Reshaping a nanobody against a frog oncomodulin-like protein

The target was an oncomodulin-like protein from Neobatrachia, a large group of frogs, and the sequence used may be one domain of it. The site combined its tyrosine-rich N-terminal segment with helices and loops farther along the chain that carry several acidic residues.

Target sequence: MYKNTYYTENTGSRYKMTSYLSECNIDAALSECKEPGTFKAMKFFRTSEISKLAPAQVKEIFKLLDSNGDESLDKEDVAVFLQKFQSTARSLTDQEICGFFAEGDPNNDGKIGVNEFQDMVLKSAKE

Starting nanobody: EVQLVESGGGLVKPGGSLRLSCAASGFTFSSYAMAWFRQAPGKEREFVSAIRRFGRTYYADSVKGRFTISRDNAKNSLYLQMNSLRAEDTAVYYCAATRRPGATLDDFYWGQGTLVTVSS

Modelled complex:
């Protein structure tokens, strides 16, 4: 039997996400971007209803996305964004990662902090 | 079709070094997380090291500080530099690839393995 726990960054993250988001909404958001190239952060936030969460809850979502606990999201964290909601989900394409950072990294430093993430979520609520 | 071909295994004395290579084909190498696993006779296959698409690395505690994983996306190749080798490092080493790091091992592609023997 394999010791498959070494890649456990995503283990239990979906369960924790359901503390804040309904499984129905998570599954709908995942379905909308199942095909490579179809992920848009703003649309995912709206369909999953992350866009409706209070700031404290958005911070908890951020912590679940921040796999190494350094209070920022880098390209590796964003690449597996969907897998935090379903461990079998696909990785994001290079273009989708670039698009995520275009929305969330206005300073162009390759990292998205909690404040930038909260700004992304607030922006998704206006649309 | 996906192929992973390991090379560089062999016999080496304790304290010695080996560099393993894995040549990959049949998929977009730069989009995959890559890993090394090993299996000693009579034991389960165990994780050794992994490297993500953008260079984040992971190591089993038993190999930290002695082994270094690297990738060359231009050559579609994965490497494992193994230093300060010990008898307990004796195993068949397998190259592995996945698009879903953190998912089950069922999503991994596997090579055929290369034997490393550490013996005086």
């Amino acid at each position: 039997m394999y010791k498959n726990t070494y890649y456990t960054e995503n283990t239990g993250s979906r369960y924790k996400m359901t503390s804040y988001l309904s499984e129905c909404n998570i599954d709908a958001a995942l379905s909308e971007c199942k095909e490579p190239g179809t992920f848009k952060a703003m649309k995912f936030f709206r369909t999953s209803e992350i866009s409706k969460l209070a700031p404290a809850q958005v911070k908890e979502i951020f912590k679940l996305l921040d796999s190494n606990g350094d209070e920022s999201l880098d390209k590796e964290d964003v690449a597996v964004f969907l897998q935090k909601f379903q461990s079998t989900a696909r990785s994001l394409t290079d273009q989708e990662i670039c698009g995520f950072f275009a929305e969330g990294d206005p300073n162009n430093d390759g990292k998205i902090g909690v404040n930038e993430f909260q700004d992304m979520v607030l922006k998704s609520a206006k649309e | 079709e996906v192929q992973l071909v390991e090379s560089g295994g062999g016999l080496v004395k304790p304290g010695g070094s080996l560099r393993l290579s894995c040549a990959a084909s049949g998929f977009t190498f730069s989009s995959y997380a890559m890993a090394w696993f090993r299996q000693a006779p009579g034991k389960e296959r165990e994780f050794v090291s992994a490297i993500r698409r953008f260079g984040r690395t992971y190591y089993a505690d038993s190999v930290k500080g002695r082994f270094t994983i690297s990738r060359d996306n231009a050559k579609n190749s994965l490497y494992l530099q193994m230093n300060s080798l010990r008898a307990e490092d004796t195993a068949v080493y397998y190259c592995a690839a996945t698009r879903r790091p953190g998912a089950t091992l069922d999503d991994f592609y596997w090579g055929q393995g290369t034997l490393v023997t550490v013996s005086s």

All structures and binding outcomes here were predicted by computation, and none was measured in an assay. Residues are numbered sequentially along each chain, not by an antibody scheme.

At the start, the nanobody's CDR2 loop wrapped around target E76, which formed a salt bridge with binder R52 and hydrogen bonds with the backbone of binder F54, G55 and R56. Binder R53 paired with target D94, and binder R56 with target E9, D74 and D77. CDR3 reached target Y7, V80 and the loop around T88. Each mutant was built on the working design, meaning the best so far, and compared with it.

The first mutant carried T104S/L105P, and the predicted call was greatly enhanced binding. In CDR3, L105 had only grazed target N4, whereas P105 rested against target Y2 and Y7. Binder position 104 went from no steady contact to a light touch on target Y7. Proline stiffens a loop and its ring sits well against aromatic faces, which may explain the gain, although neither substitution was tested alone. Elsewhere, binder R56 gained contact with target N68, while binder R52 lost its salt bridge and hydrogen bond to target E76. This mutant became the working design.

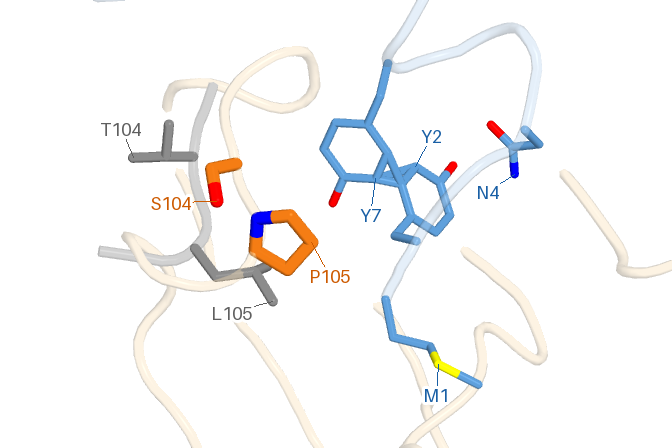
T104S/L105P beside target M1, Y2, N4 and Y7, with old side chains in gray, new ones in orange and target residues in blue. Dashes in these pictures mark polar contacts in a single prediction; the text follows the consensus of the predictions, so the two can differ.

With the working design as the baseline, R53M/G55S sharply lowered predicted affinity. Binder R53 had paired with target D94 and hydrogen-bonded to the backbone of target L92, while the backbone of binder G55 bonded to target E76. The mutant could not be placed reliably on the target. Methionine lacks arginine's charge, and serine allows fewer backbone shapes than glycine, so either could have unsettled CDR2. Neither was kept.

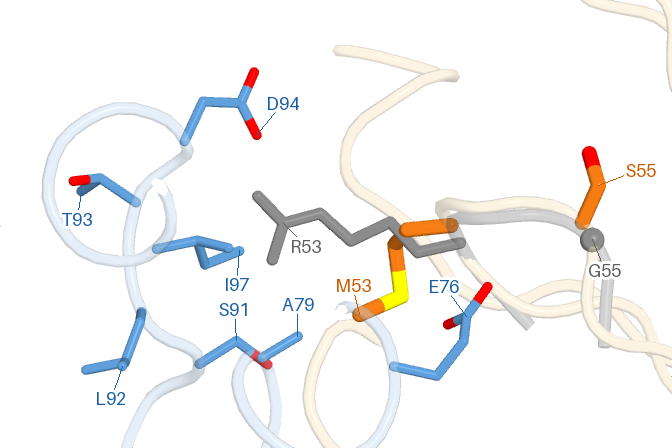
R53M/G55S with target E76, L92, D94 and their neighbors.

Introducing Y32H/T98S/P101L was predicted to raise binding. Binder P101 had touched target Y6 and V80. In a shifted pose, L101 nestled among target N10, T11, Q83, K84 and S87, and its backbone hydrogen-bonded to that of S87. Leucine offers longer reach and a backbone NH that proline lacks, making it the likeliest contributor. Binder positions 32 and 98 made no steady contact before or after, though they may have acted indirectly. Binder R52 recovered its bonds to target E76, binder R56 exchanged contacts with target S67 and N68 for a salt bridge to E9, and binder R99 lost a hydrogen bond to target Q83. All three substitutions entered the working design.

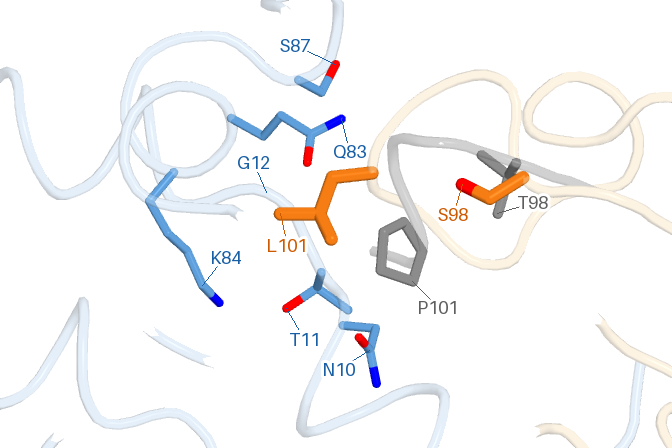
T98S/P101L near target N10, T11, Q83, K84 and S87, with the old binder laid onto the new pose.

For R52Y/A103I, the prediction was much weaker binding. Binder Y52 lay against target Y7 and E76 but lacked the arginine's salt bridge and hydrogen bond to E76. In CDR3, A103 had touched target Y6 and Y7, whereas I103 met Y7 and T11. The pose moved, and binder R56 parted from target E9. Lost charge and added bulk were both plausible causes, and the working design stood.

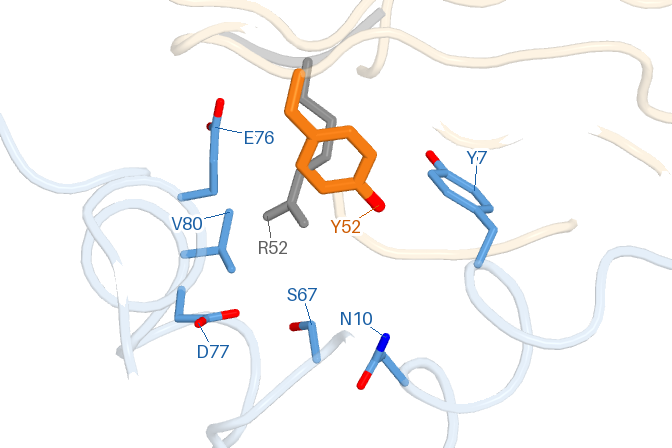
R52Y with target Y7, E76, D77 and V80.

Relative to the working design, F54Y/L101N/G102P greatly lowered computed affinity. Binder Y54 kept the phenylalanine's contacts with target K75, E76 and I97 and added a hydrogen bond to D94. Binder N101 bonded to target N10 but retained only Q83 of the leucine's packing partners. Binder P102 leaned on target Y6 and Y7 in place of the glycine's backbone bond to N10. The new contacts apparently did not repay what was lost, and the mutant was dropped.

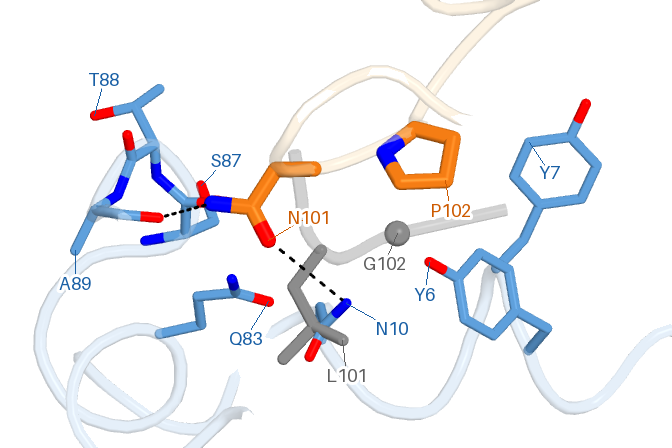
L101N/G102P with target Y6, Y7, N10, Q83 and S87.

Introducing Y58M/A103W was expected to weaken binding severely. Binder Y58, in CDR2, had covered target T5, Y6 and E9 and hydrogen-bonded to E9, whereas M58 reached only Y6. Binder W103 added target N10 to the alanine's contacts, but binder A50, R56 and L101 lost their hold on target Y6, E9 and S87, respectively. Methionine cannot replace tyrosine's hydroxyl, and tryptophan may have crowded its neighbors. The pair was discarded.

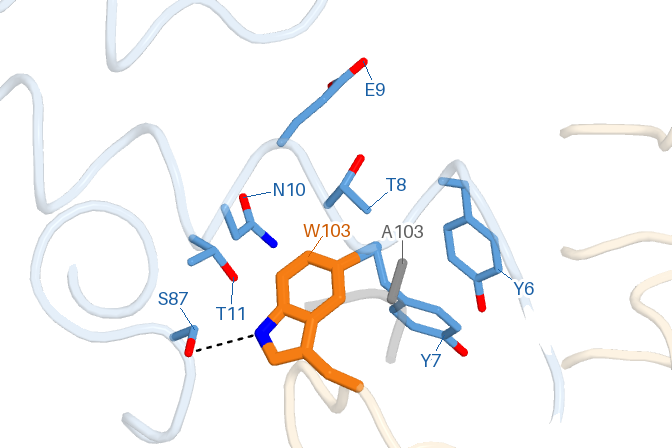
A103W with target Y6, Y7, E9 and N10.

Next came A50V/Y59L, with a predicted call of greatly reduced binding. Binder position 50 touched target Y6 as either alanine or valine, and position 59 had no steady contact in either form. Binder R52 even gained a salt bridge to target E9. The contacts did not explain this result, and the working design was unchanged.

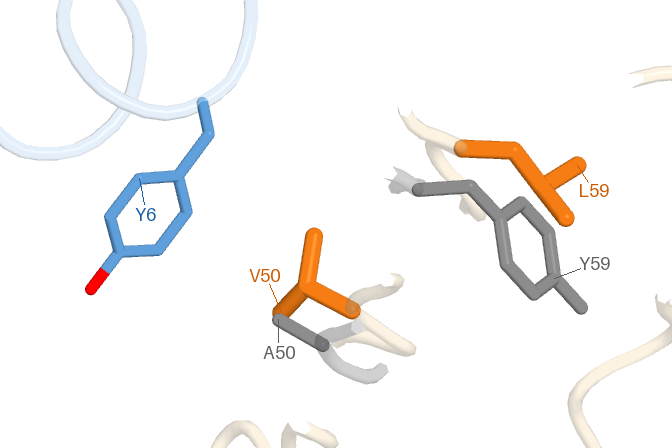
A50V/Y59L with target Y6.

Against the same baseline, R53H/R56Y/A103W cut predicted affinity steeply. Binder R53 had paired with target D94, binder R56 with target E9, D74 and D77, and binder A103 had sat against target Y6 and Y7. No dependable pose emerged for the mutant, which was set aside. Tyrosine is neutral and histidine mostly so, suggesting a poorer match to the acidic surface, though the tryptophan could also have contributed.

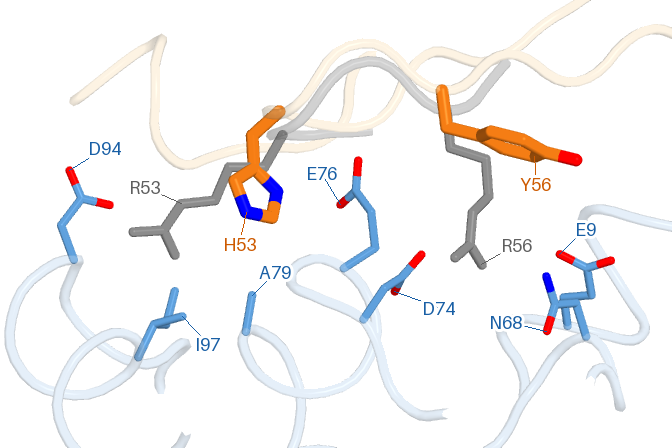
R53H/R56Y near target E9, D74, E76 and D94, with the mutant laid onto the earlier design's pose.

Introducing R52G/Y59F was predicted to lower binding greatly. Glycine removed the side chain with which binder R52 had gripped target E76, while phenylalanine removed a hydroxyl from a position without steady target contact. The mutant's placement was uncertain, so its new contacts could not be read. Loss of the arginine seemed the likelier cause, and neither substitution was carried forward.

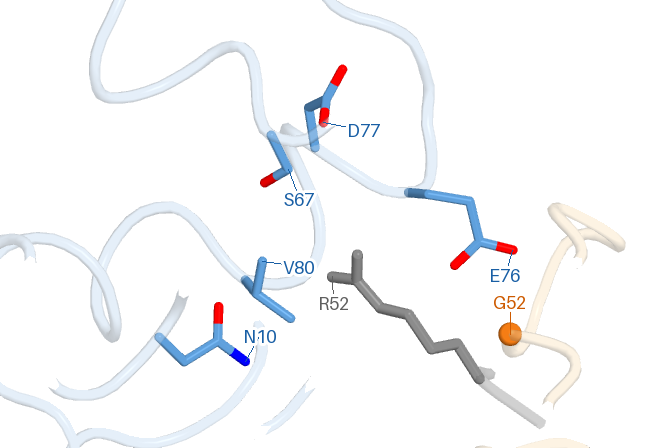
R52G with target N10, S67, E76, D77 and V80.

For R53K/L101N, the computed verdict was far weaker binding. The mutant had no trustworthy pose and was rejected. Lysine preserved the charge at binder position 53, but it is shorter than arginine and lacks the branched, flat tip that may have engaged target D94 and the L92 backbone together. Asparagine also replaced the well-packed binder L101, so the lysine could not be judged alone.

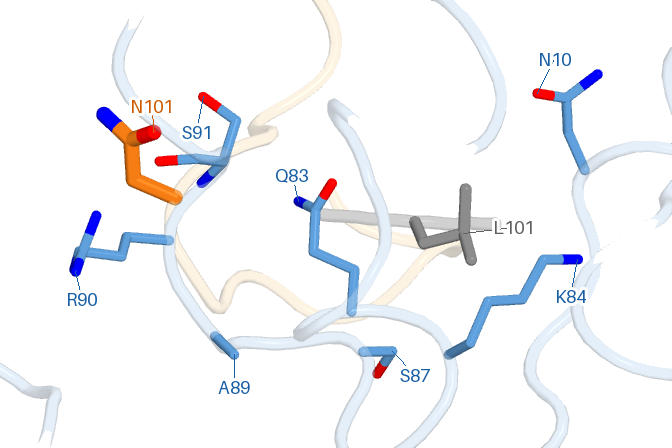
L101N near target N10, Q83, K84 and S87, with the mutant laid onto the earlier design's pose.

Compared with the working design, F54Q/R56N/Y59T lowered modelled affinity by a wide margin. Binder F54 had lain against target K75, E76 and I97, and binder R56 had paired with the nearby acids, while Y59 had no steady partner. No convincing arrangement of the complex was found. Giving up an aromatic ring and a positive charge together probably weakened CDR2's grip, and the mutant was not kept.

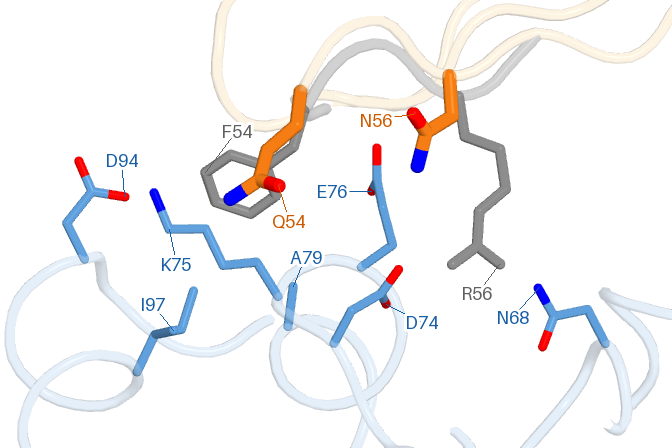
F54Q/R56N near target D74, K75, E76 and I97, with the mutant laid onto the earlier design's pose.

Introducing A33N/L101P/A103P brought a large predicted drop in binding. Binder position 33, in CDR1, only brushed target Y6 before and after. Proline at binder position 101 kept just target Q83 and lost the backbone bond to S87, while binder P103 kept target Y7 but not Y6. Binder F47 and R100 also lost target Y6 and T88, respectively. New contacts, such as binder F37 with target Y2, seemingly could not offset the poorer fit of CDR3. The working design stayed.

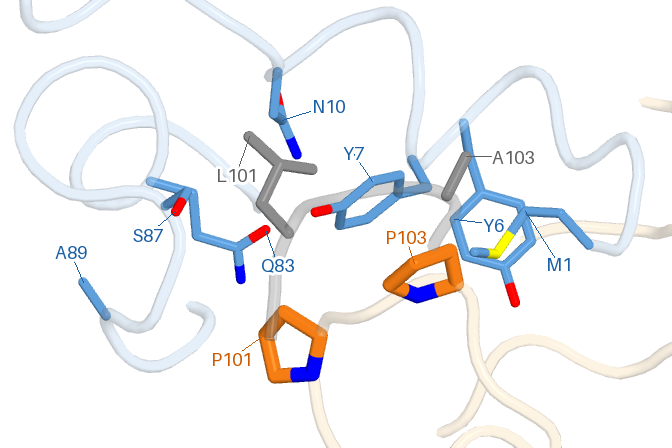
L101P/A103P with target Y6, Y7, N10, Q83 and S87.

The call on R53W/L101V was a steep fall in predicted binding. Tryptophan could not reproduce the salt bridge from binder R53 to target D94, and valine has less reach than the leucine that had spanned target N10 and K84. Either change might have been responsible, but the pose was too uncertain to tell. Both were left behind.

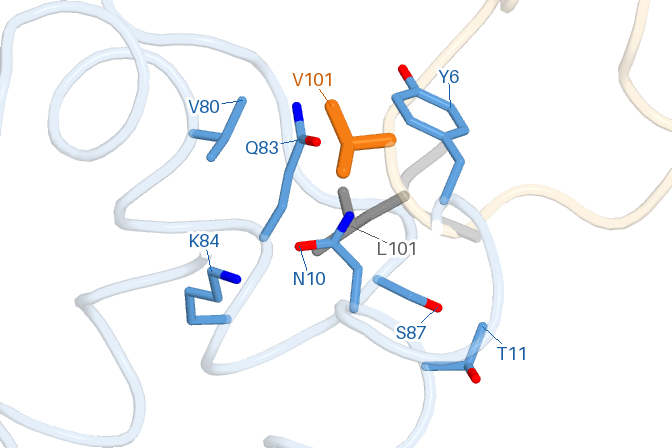
L101V with target N10, T11, Q83, K84 and S87.

With the working design as the reference, R52L/A103P lowered predicted affinity. Binder L52 touched target Y6 and E76 without the arginine's polar bonds, and binder P103 met target Y7 and T8 instead of Y6 and Y7. As the pose shifted, binder F47 and A50 left target Y6, and binder R56 left target E9. Nonpolar contact appeared to be an incomplete replacement for charge pairing, although the proline may have shared the blame. The mutant was not adopted.

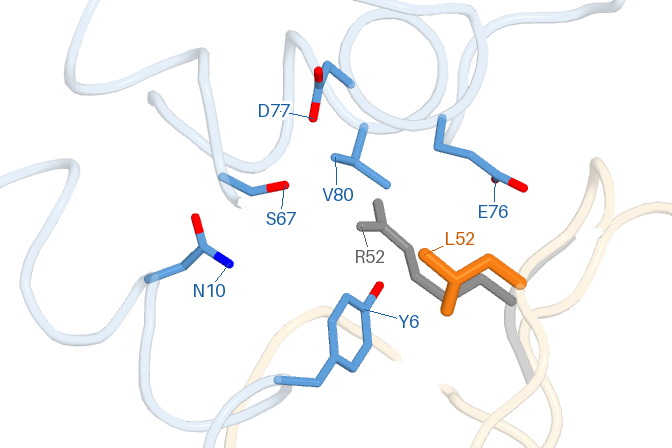
R52L with target Y6, E76, D77 and V80.

Introducing R100G/L101V/S104D was predicted to reduce binding heavily. Binder R100 had rested on target T88, and L101 had filled the neighboring patch, but none of the new residues made steady target contact. Binder R53 also lost its backbone bond to target E76. The shorter side chains probably let this part of CDR3 disengage, and the added negative charge may have suited the acidic site poorly. The working design was retained.

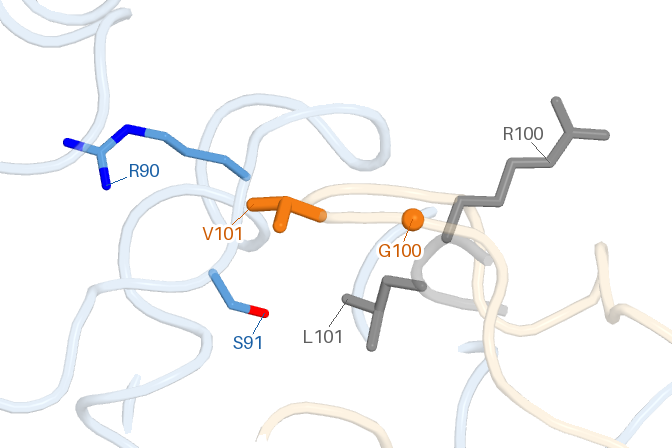
R100G/L101V near target R90 and S91, with the old binder laid onto the new pose.

For R53H/Y59T/R100Y, the prediction was greatly reduced binding. The mutant gave up the arginines that had engaged target L92, D94 and T88, and it settled into no reliable pose. Every mutant lacking binder R53 had been similarly hard to place, which pointed to that residue, although it was never changed alone. These substitutions were dropped.

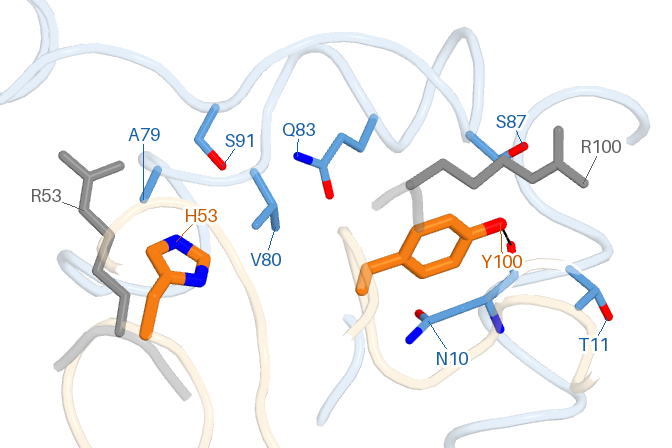
R53H/R100Y with target N10, A79, V80, Q83, S87 and S91.

The best design overall was therefore Y32H/T98S/P101L/T104S/L105P. It was predicted to bind far better than the starting nanobody, with moderate confidence in the modelled interface.

Final nanobody: EVQLVESGGGLVKPGGSLRLSCAASGFTFSSHAMAWFRQAPGKEREFVSAIRRFGRTYYADSVKGRFTISRDNAKNSLYLQMNSLRAEDTAVYYCAASRRLGASPDDFYWGQGTLVTVSS

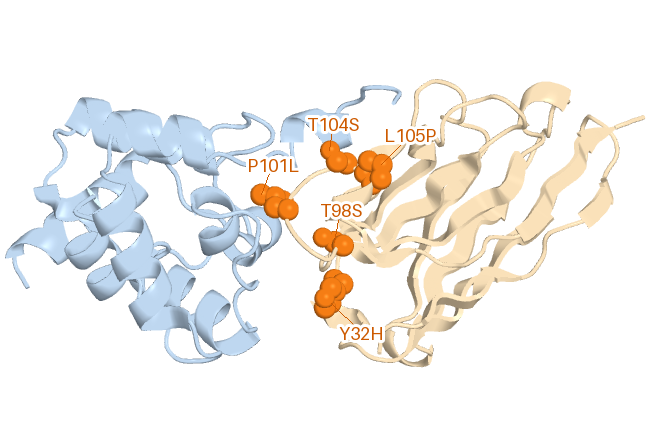
The whole final complex, with the target in pale blue, the binder in pale orange and side chains that differ from the start as orange spheres.

Because substitutions always came in groups, the preferences of single positions remain inferences. On the acidic part of the target, the predictions favored a positively charged CDR2, with binder R52 facing target E76, R53 facing D94, and R56 facing E9, D74 and D77. Alongside these, they favored keeping aromatic binder F54 against target K75 and I97, a glycine at binder position 55, and binder Y58 hydrogen-bonded to target E9.

In CDR3, the predictions favored leucine at 101 to bridge target N10 and T11 with Q83, K84 and S87, followed by a flexible G102 and a small A103. The target's N-terminal tyrosines were best met by rings and compact nonpolar side chains, namely binder F47, A50, P105 and F108. The predictions argued against removing CDR2 arginines, placing shorter or polar residues at 101, enlarging position 50 or 103, and putting proline anywhere from 101 to 103.